# Mutating a nanobody against a lipoyl-binding domain

The target is a lipoyl-binding domain-containing protein from the PVC group of bacteria, and the sequence shown may cover just one domain of it.

Target sequence: MAEILKVPKISETISEVTITSLLVKQDDSVSQGQIVAEFETDKANFDFESPWAGKILKVFAKAGQTLKVGESLAIVGENGEDISNLVQ

The binder is a nanobody (VHH). Both chains are numbered sequentially, with no antibody numbering scheme.

Starting nanobody: QVQLQESGGGLVQAGDSLRLSCAASGRTFSIKSMGWFRQAPGKEREFVAGIVVEYSLKHYADFVKGRFTISRDNVKNTVYLQMNSLKPEDTAVYYCAAAEEYIDITELELYDYWGQGTQVTVSS

A model of the two together, with the target as the first chain:
């Protein structure tokens, strides 16, 4: 089942992140716990790990982009999985 | 109420590896943030590494990045600090800390619970 990687809640005082590195691209395979992005906040920088193993089916985010908590970075799923309902 | 118990400290030689454990017990479902701090003799307690527990977000102090890895066993409510390529400068008491809220994980004053600490000594 495909899952959307979203900017997670970090702290009660951080509502947005800037992506300093995006370490995956479409069609990459990722392991659970693999670092997929680096986030910069006004408090600290964070390594974001994929909670799931799978294939990167789509990437929404770009390095340098500022995203709010809950906005989508990418879709992780199985090779060939239909994600048309997730991309609008 | 949460209790934290560190283990795994000891005396090692420079270049060695050591893994610290921090076992949490009590109301562990309420923990949102965990971190490792250290204090060398005559110095202030300083941030080493932290994790936002549910989201696999990790932050490392610059002086340990690339050498230390924080991780969590989701089943056992245990956080680890894998310390590789140890240097004499890493000699300190290492403390585990936890908070029931999503906090700024580098801010030691925001943590609700602290372990007693475990000594790591790195000889040259």

The site combines strand residues F39 and N45 to E49 with loop residues including P8 to T13, K43 and A44. The nanobody meets it through its CDR2 and CDR3 loops.

Every structure and every effect on binding described here comes from computation, not experiment. Each variant carries one nanobody mutation and is compared with the baseline, the best design up to that point.

## Y55I

In CDR2, Y55 rests against the target's P8. Is the Y55I variant predicted to lose affinity for the target?

Yes, predicted affinity drops, and the complex cannot be modelled with confidence. A branched, nonpolar side chain may suit this spot poorly, though no reliable contacts are available to check that. Y55 stays.

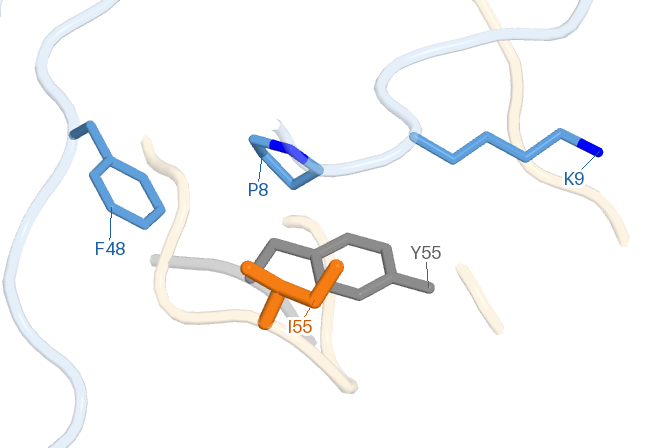
Y55I beside target P8, K9 and F48, with the old side chain gray, the new one orange and target residues blue. Dashes in these pictures mark polar contacts in a single prediction; a bond that most other predictions lack is treated as absent in the text.

## L108E

L108, in CDR3, has no consistent contact with the target. Does L108E make the binder less effective in the model?

No, it is predicted to bind about equally well. Glutamate makes no lasting contact either, which probably explains why the added charge matters so little. The baseline keeps leucine.

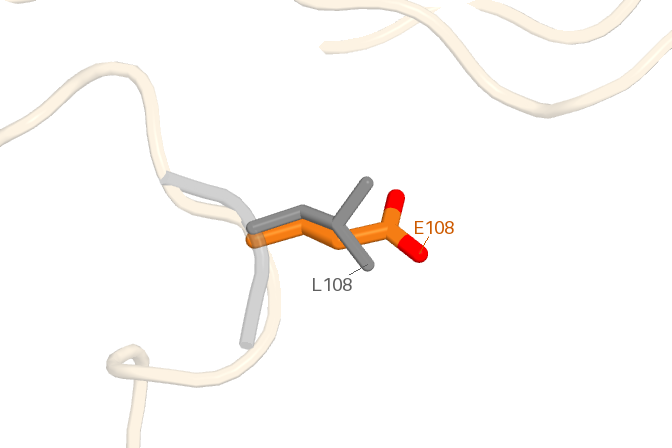
L108E, with no target residue near enough to be drawn.

## Y102V

Y102 of CDR3 lies along the target's K9, I10 and S11, and its backbone hydrogen-bonds to that of E12. Is the Y102V variant expected to bind more tightly than the baseline?

No, computed binding is weaker, and the variant's placement is uncertain. Valine is probably too short to cover the loop as the aromatic ring does. Tyrosine is retained.

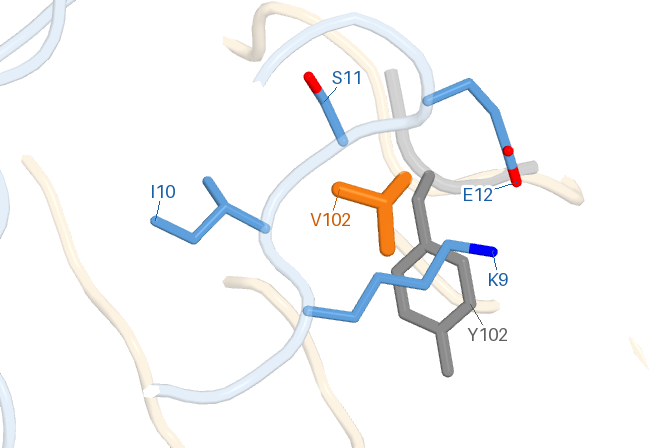
Y102V laid onto the earlier design's pose, with target K9, I10, S11 and E12.

## H59T

H59, in CDR2, touches the target's A44, N45 and F46 and hydrogen-bonds to the N45 backbone. After H59T, does the modelled binder attach better than before?

Yes, it is predicted to attach better. T59 keeps the hydrogen bond and the F46 contact but gives up packing on A44 and N45, while the binder's Y102 loses touch with target I10. A compact polar side chain may make the same bond with less crowding. H59T enters the baseline.

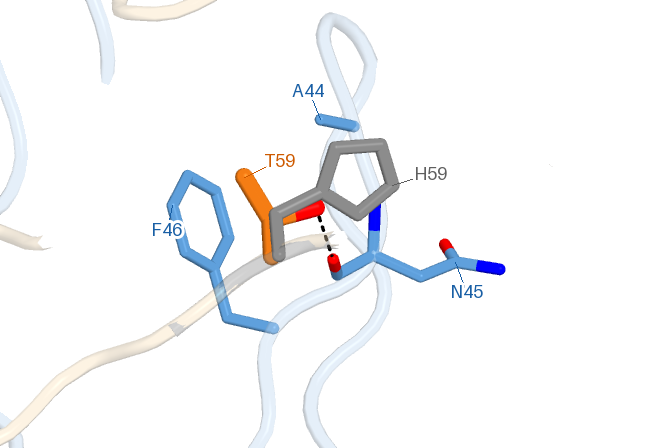
H59T with target A44, N45 and F46.

## S33K

S33 sits in CDR1 and makes no regular contact with the target. Is affinity expected to fall in the S33K variant?

Yes, computed affinity falls. Yet K33 forms a hydrogen bond to the target's I10 backbone, and the binder's Y102 regains its contact with I10. These added contacts do not explain the loss, although confining a long, charged side chain could carry a cost. S33 remains.

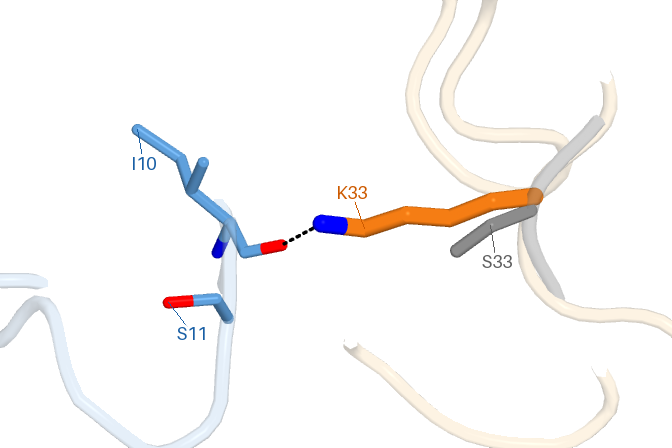
S33K with target I10 and S11.

## Y102P

In the baseline, Y102 leans on the target's K9 and S11 and shares a backbone hydrogen bond with E12. Is Y102P predicted to leave the binder less effective?

Yes, it is less effective in the model. P102 keeps a backbone bond with E12 but loses the packing. Elsewhere, the binder's S56 trades its backbone-to-backbone bond with target E49 for another hydrogen bond to that residue. Together with valine, this suggests that position 102 needs a large side chain, so Y102 stays.

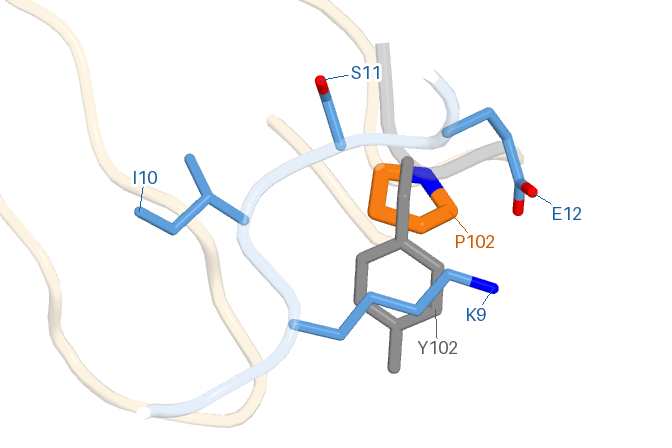
Y102P with target K9, I10, S11 and E12.

## S56D

S56 of CDR2 sits against the target's E49, and their backbones are hydrogen-bonded. Does the S56D variant bind more tightly in the prediction?

No, predicted binding is weaker. D56 only grazes the target's D47 and E49, and the backbone bond is gone. Repulsion between aspartate and these acidic residues is a likely cause. The mutation is dropped.

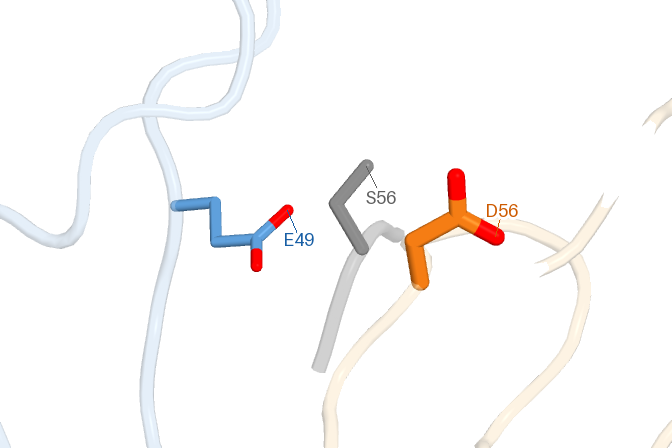
S56D with target E49.

## I105W

I105, in CDR3, makes a hydrophobic contact with the target's F46. Is the binder expected to hold on better after I105W?

No, it is predicted to hold on far less well, and no trustworthy arrangement of the complex emerges. Tryptophan is also hydrophobic, but may be too bulky for the space beside F46. Isoleucine is kept.

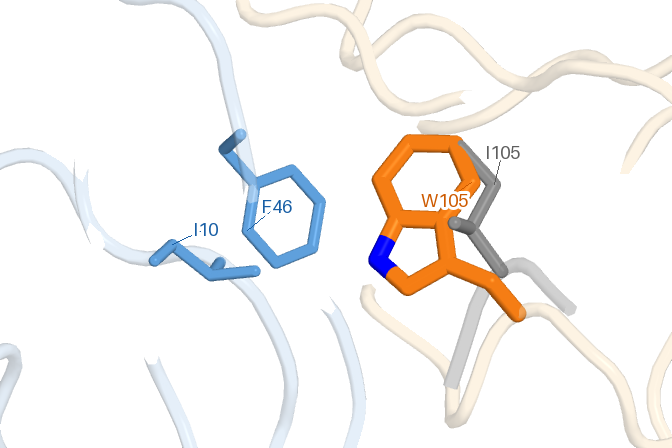
I105W with target I10 and F46.

## E101Q

E101 of CDR3 lies close to the target's E12, which is also negatively charged. Does the E101Q variant lose affinity in the model?

No, predicted affinity is about the same. Glutamine removes the pairing of like charges but forms no stable contact of its own. Any repulsion was probably weak, and the baseline keeps E101.

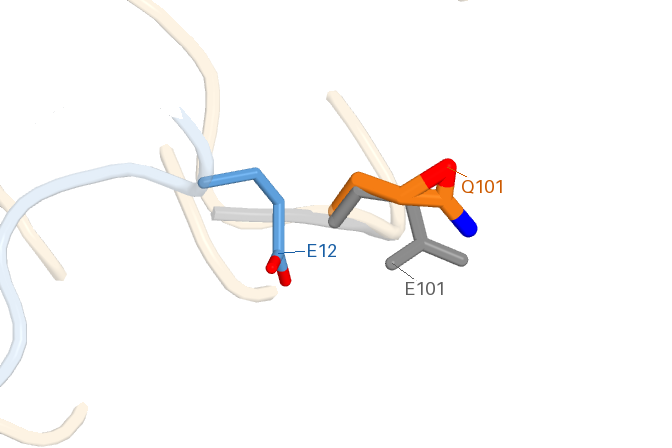
E101Q with target E12.

## D104K

D104, in CDR3, hydrogen-bonds to the target's S11 and T13 and lies against K43. Is D104K expected to make the binder less effective?

Yes, predicted binding is far weaker, and the model settles on no reliable binding position. Lysine cannot accept hydrogen bonds as aspartate does, and it would bring a positive charge close to K43. Both changes probably hurt, and D104 stays.

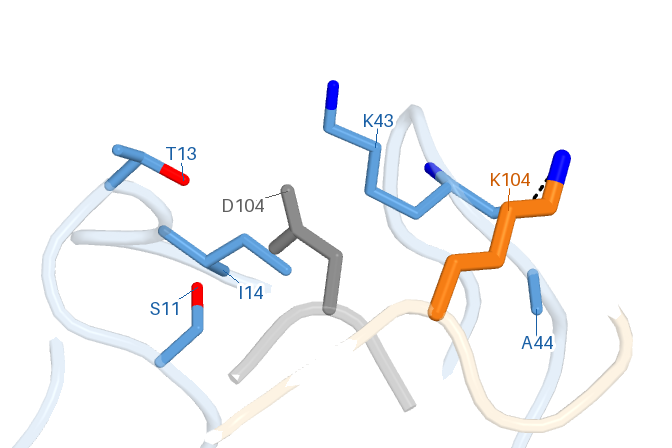
D104K with target S11, T13, I14, K43 and A44.

## D104I

The same aspartate, bonded to target S11 and T13 and touching K43, now becomes an uncharged residue. Is the D104I variant predicted to bind more tightly than the baseline?

No, modelled binding is weaker. I104 still touches K43 but makes neither hydrogen bond. Avoiding a positive charge therefore seems insufficient, and the polar bonds themselves appear to matter. Aspartate is retained.

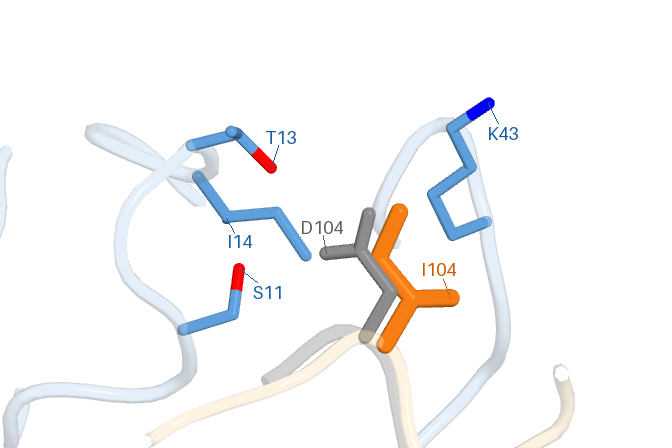
D104I with target S11, T13, I14 and K43.

## Y55S

In the current baseline, Y55 contacts both P8 and K9 of the target. After Y55S, is the binder predicted to attach better?

Yes, it attaches far better in the model. S55 still meets P8 and now hydrogen-bonds to the K9 backbone. The binder also gains contacts from S56 to target F48 and from Y102 to target I10. A small polar residue probably lets the surfaces settle closer while making a bond that isoleucine's side chain could not. Y55S joins H59T in the baseline.

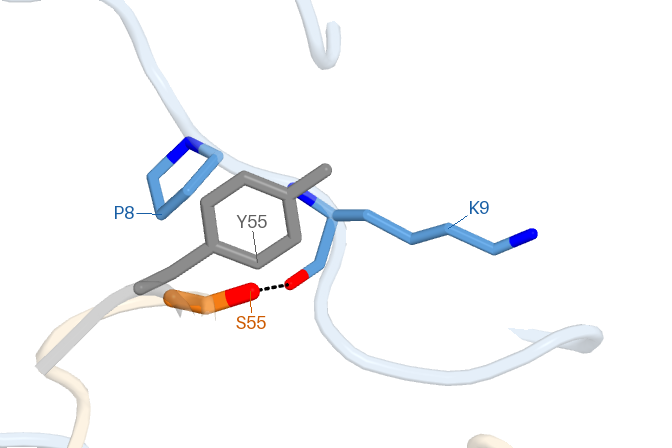
Y55S with target P8 and K9.

## S55M

S55 now touches the target's P8 and bonds to the K9 backbone. Is the S55M variant predicted to give up affinity?

Yes, the computed loss is large. Methionine keeps the P8 contact but loses the hydrogen bond. Tyrosine, isoleucine and methionine together suggest that hydrophobic bulk is no substitute for a small hydroxyl-bearing residue here. S55 stays.

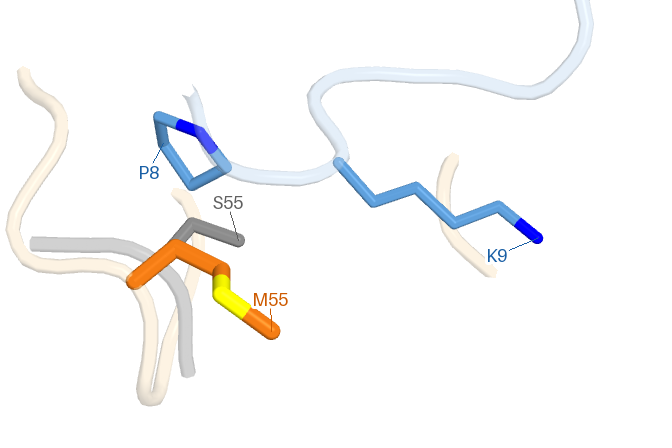
S55M with target P8 and K9.

## D104V

In this baseline, D104 forms a salt bridge with the target's K43, as well as touching it and hydrogen-bonding to S11 and T13. Does D104V reduce the binder's predicted effectiveness?

Yes, predicted binding is far weaker, and the complex has no dependable structure. Valine is close to aspartate in size but can supply neither the hydrogen bonds nor the charge. As with lysine and isoleucine, losing the carboxylate is the likely problem. D104 remains.

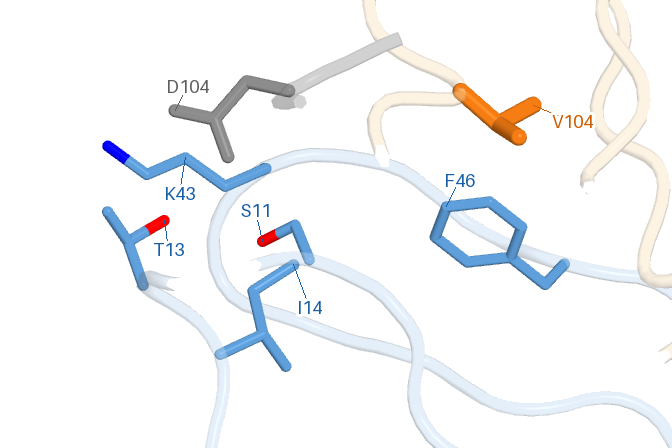
D104V laid onto the earlier design's pose, with target S11, T13, I14, K43 and F46.

## S56H

S56 now contacts the target's F48 and E49 and keeps its backbone bond with E49. Is the S56H variant expected to bind more tightly than the baseline?

Yes, modelled binding is tighter. H56 preserves those contacts and also reaches target P51, although a salt bridge between the binder's K65 and the target's D47 is lost. The ring probably adds useful packing without the negative charge that aspartate brought. S56H is carried forward with Y55S and H59T.

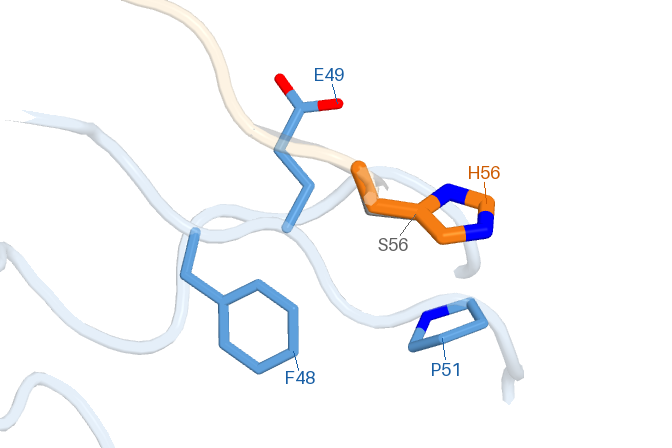
S56H with target F48, E49 and P51.

## T59I

T59 hydrogen-bonds to the target's N45 backbone and rests on F46. Does the binder attach better in the model after T59I?

No, it is predicted to attach far less well. I59 touches target A44, N45 and F46, but the hydrogen bond disappears. Histidine and threonine both make that bond, which suggests it is worth more than broader packing. Threonine stays.

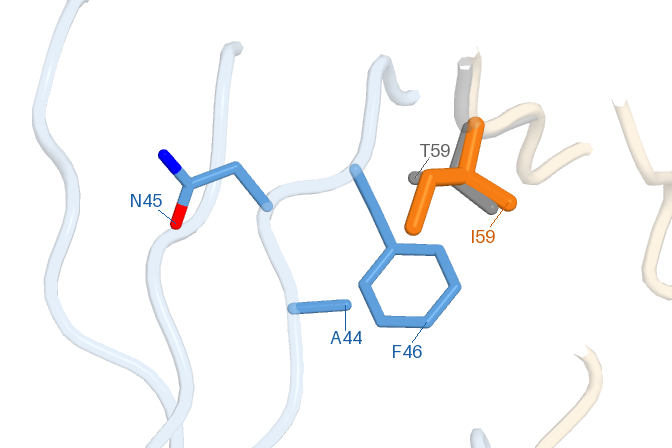
T59I with target A44, N45 and F46.

## L57S

L57 of CDR2 nestles among the target's P8, I10, F39, F46 and F48. Is the L57S variant expected to lose affinity?

Yes, predicted affinity falls sharply. S57 only brushes target P8, F46, D47 and F48. The binder's S55 loses its bond to K9, and H56 loses both its F48 contact and its backbone bond with E49, while the binder's V52 gains a contact with I10. Leucine appears to anchor its neighbours by filling a hydrophobic patch, and it is kept.

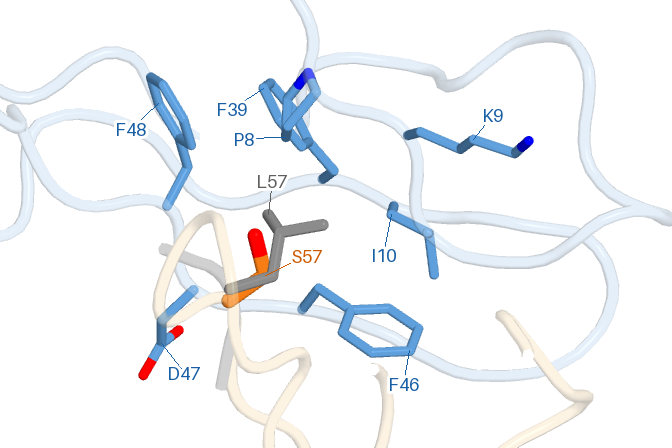
L57S with target P8, K9, I10, F39, F46, D47 and F48.

## The resulting design

The best design overall is Y55S/S56H/H59T. It is predicted to bind far better than the starting nanobody, and its interface is modelled with confidence.

Final nanobody: QVQLQESGGGLVQAGDSLRLSCAASGRTFSIKSMGWFRQAPGKEREFVAGIVVESHLKTYADFVKGRFTISRDNVKNTVYLQMNSLKPEDTAVYYCAAAEEYIDITELELYDYWGQGTQVTVSS

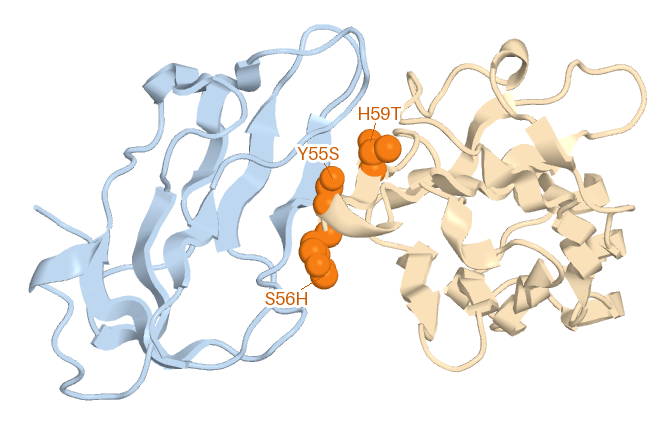
The whole final complex, with the target pale blue, the binder pale orange and side chains that differ from the start as orange spheres.

## What does this target want from a binder?

In CDR2, the predictions favor a hydrophobic anchor, L57, set among the target's P8, I10, F39, F46 and F48. On either side they favor small polar residues that bond to the target's backbone: S55 to K9 and T59 to N45. Histidine at position 56 covers target F48, E49 and P51. The binder's K58, which is never mutated, adds a backbone bond with D47 and a salt bridge with E49.

In CDR3, they favor the large aromatic Y102 along the target's K9 to E12 loop, the acidic D104 facing S11, T13 and K43, and the moderately sized, hydrophobic I105 against F46.

The predictions disfavor nonpolar replacements at binder positions 55, 59 and 104, a negative charge at 56, lysine at 33 or 104, smaller residues at 57 or 102, and tryptophan at 105. The changes tried at 101 and 108 make little difference. Overall, they favor keeping the hydrophobic anchor filled and matching the polar groups around it, since extra contacts alone do not ensure tighter predicted binding.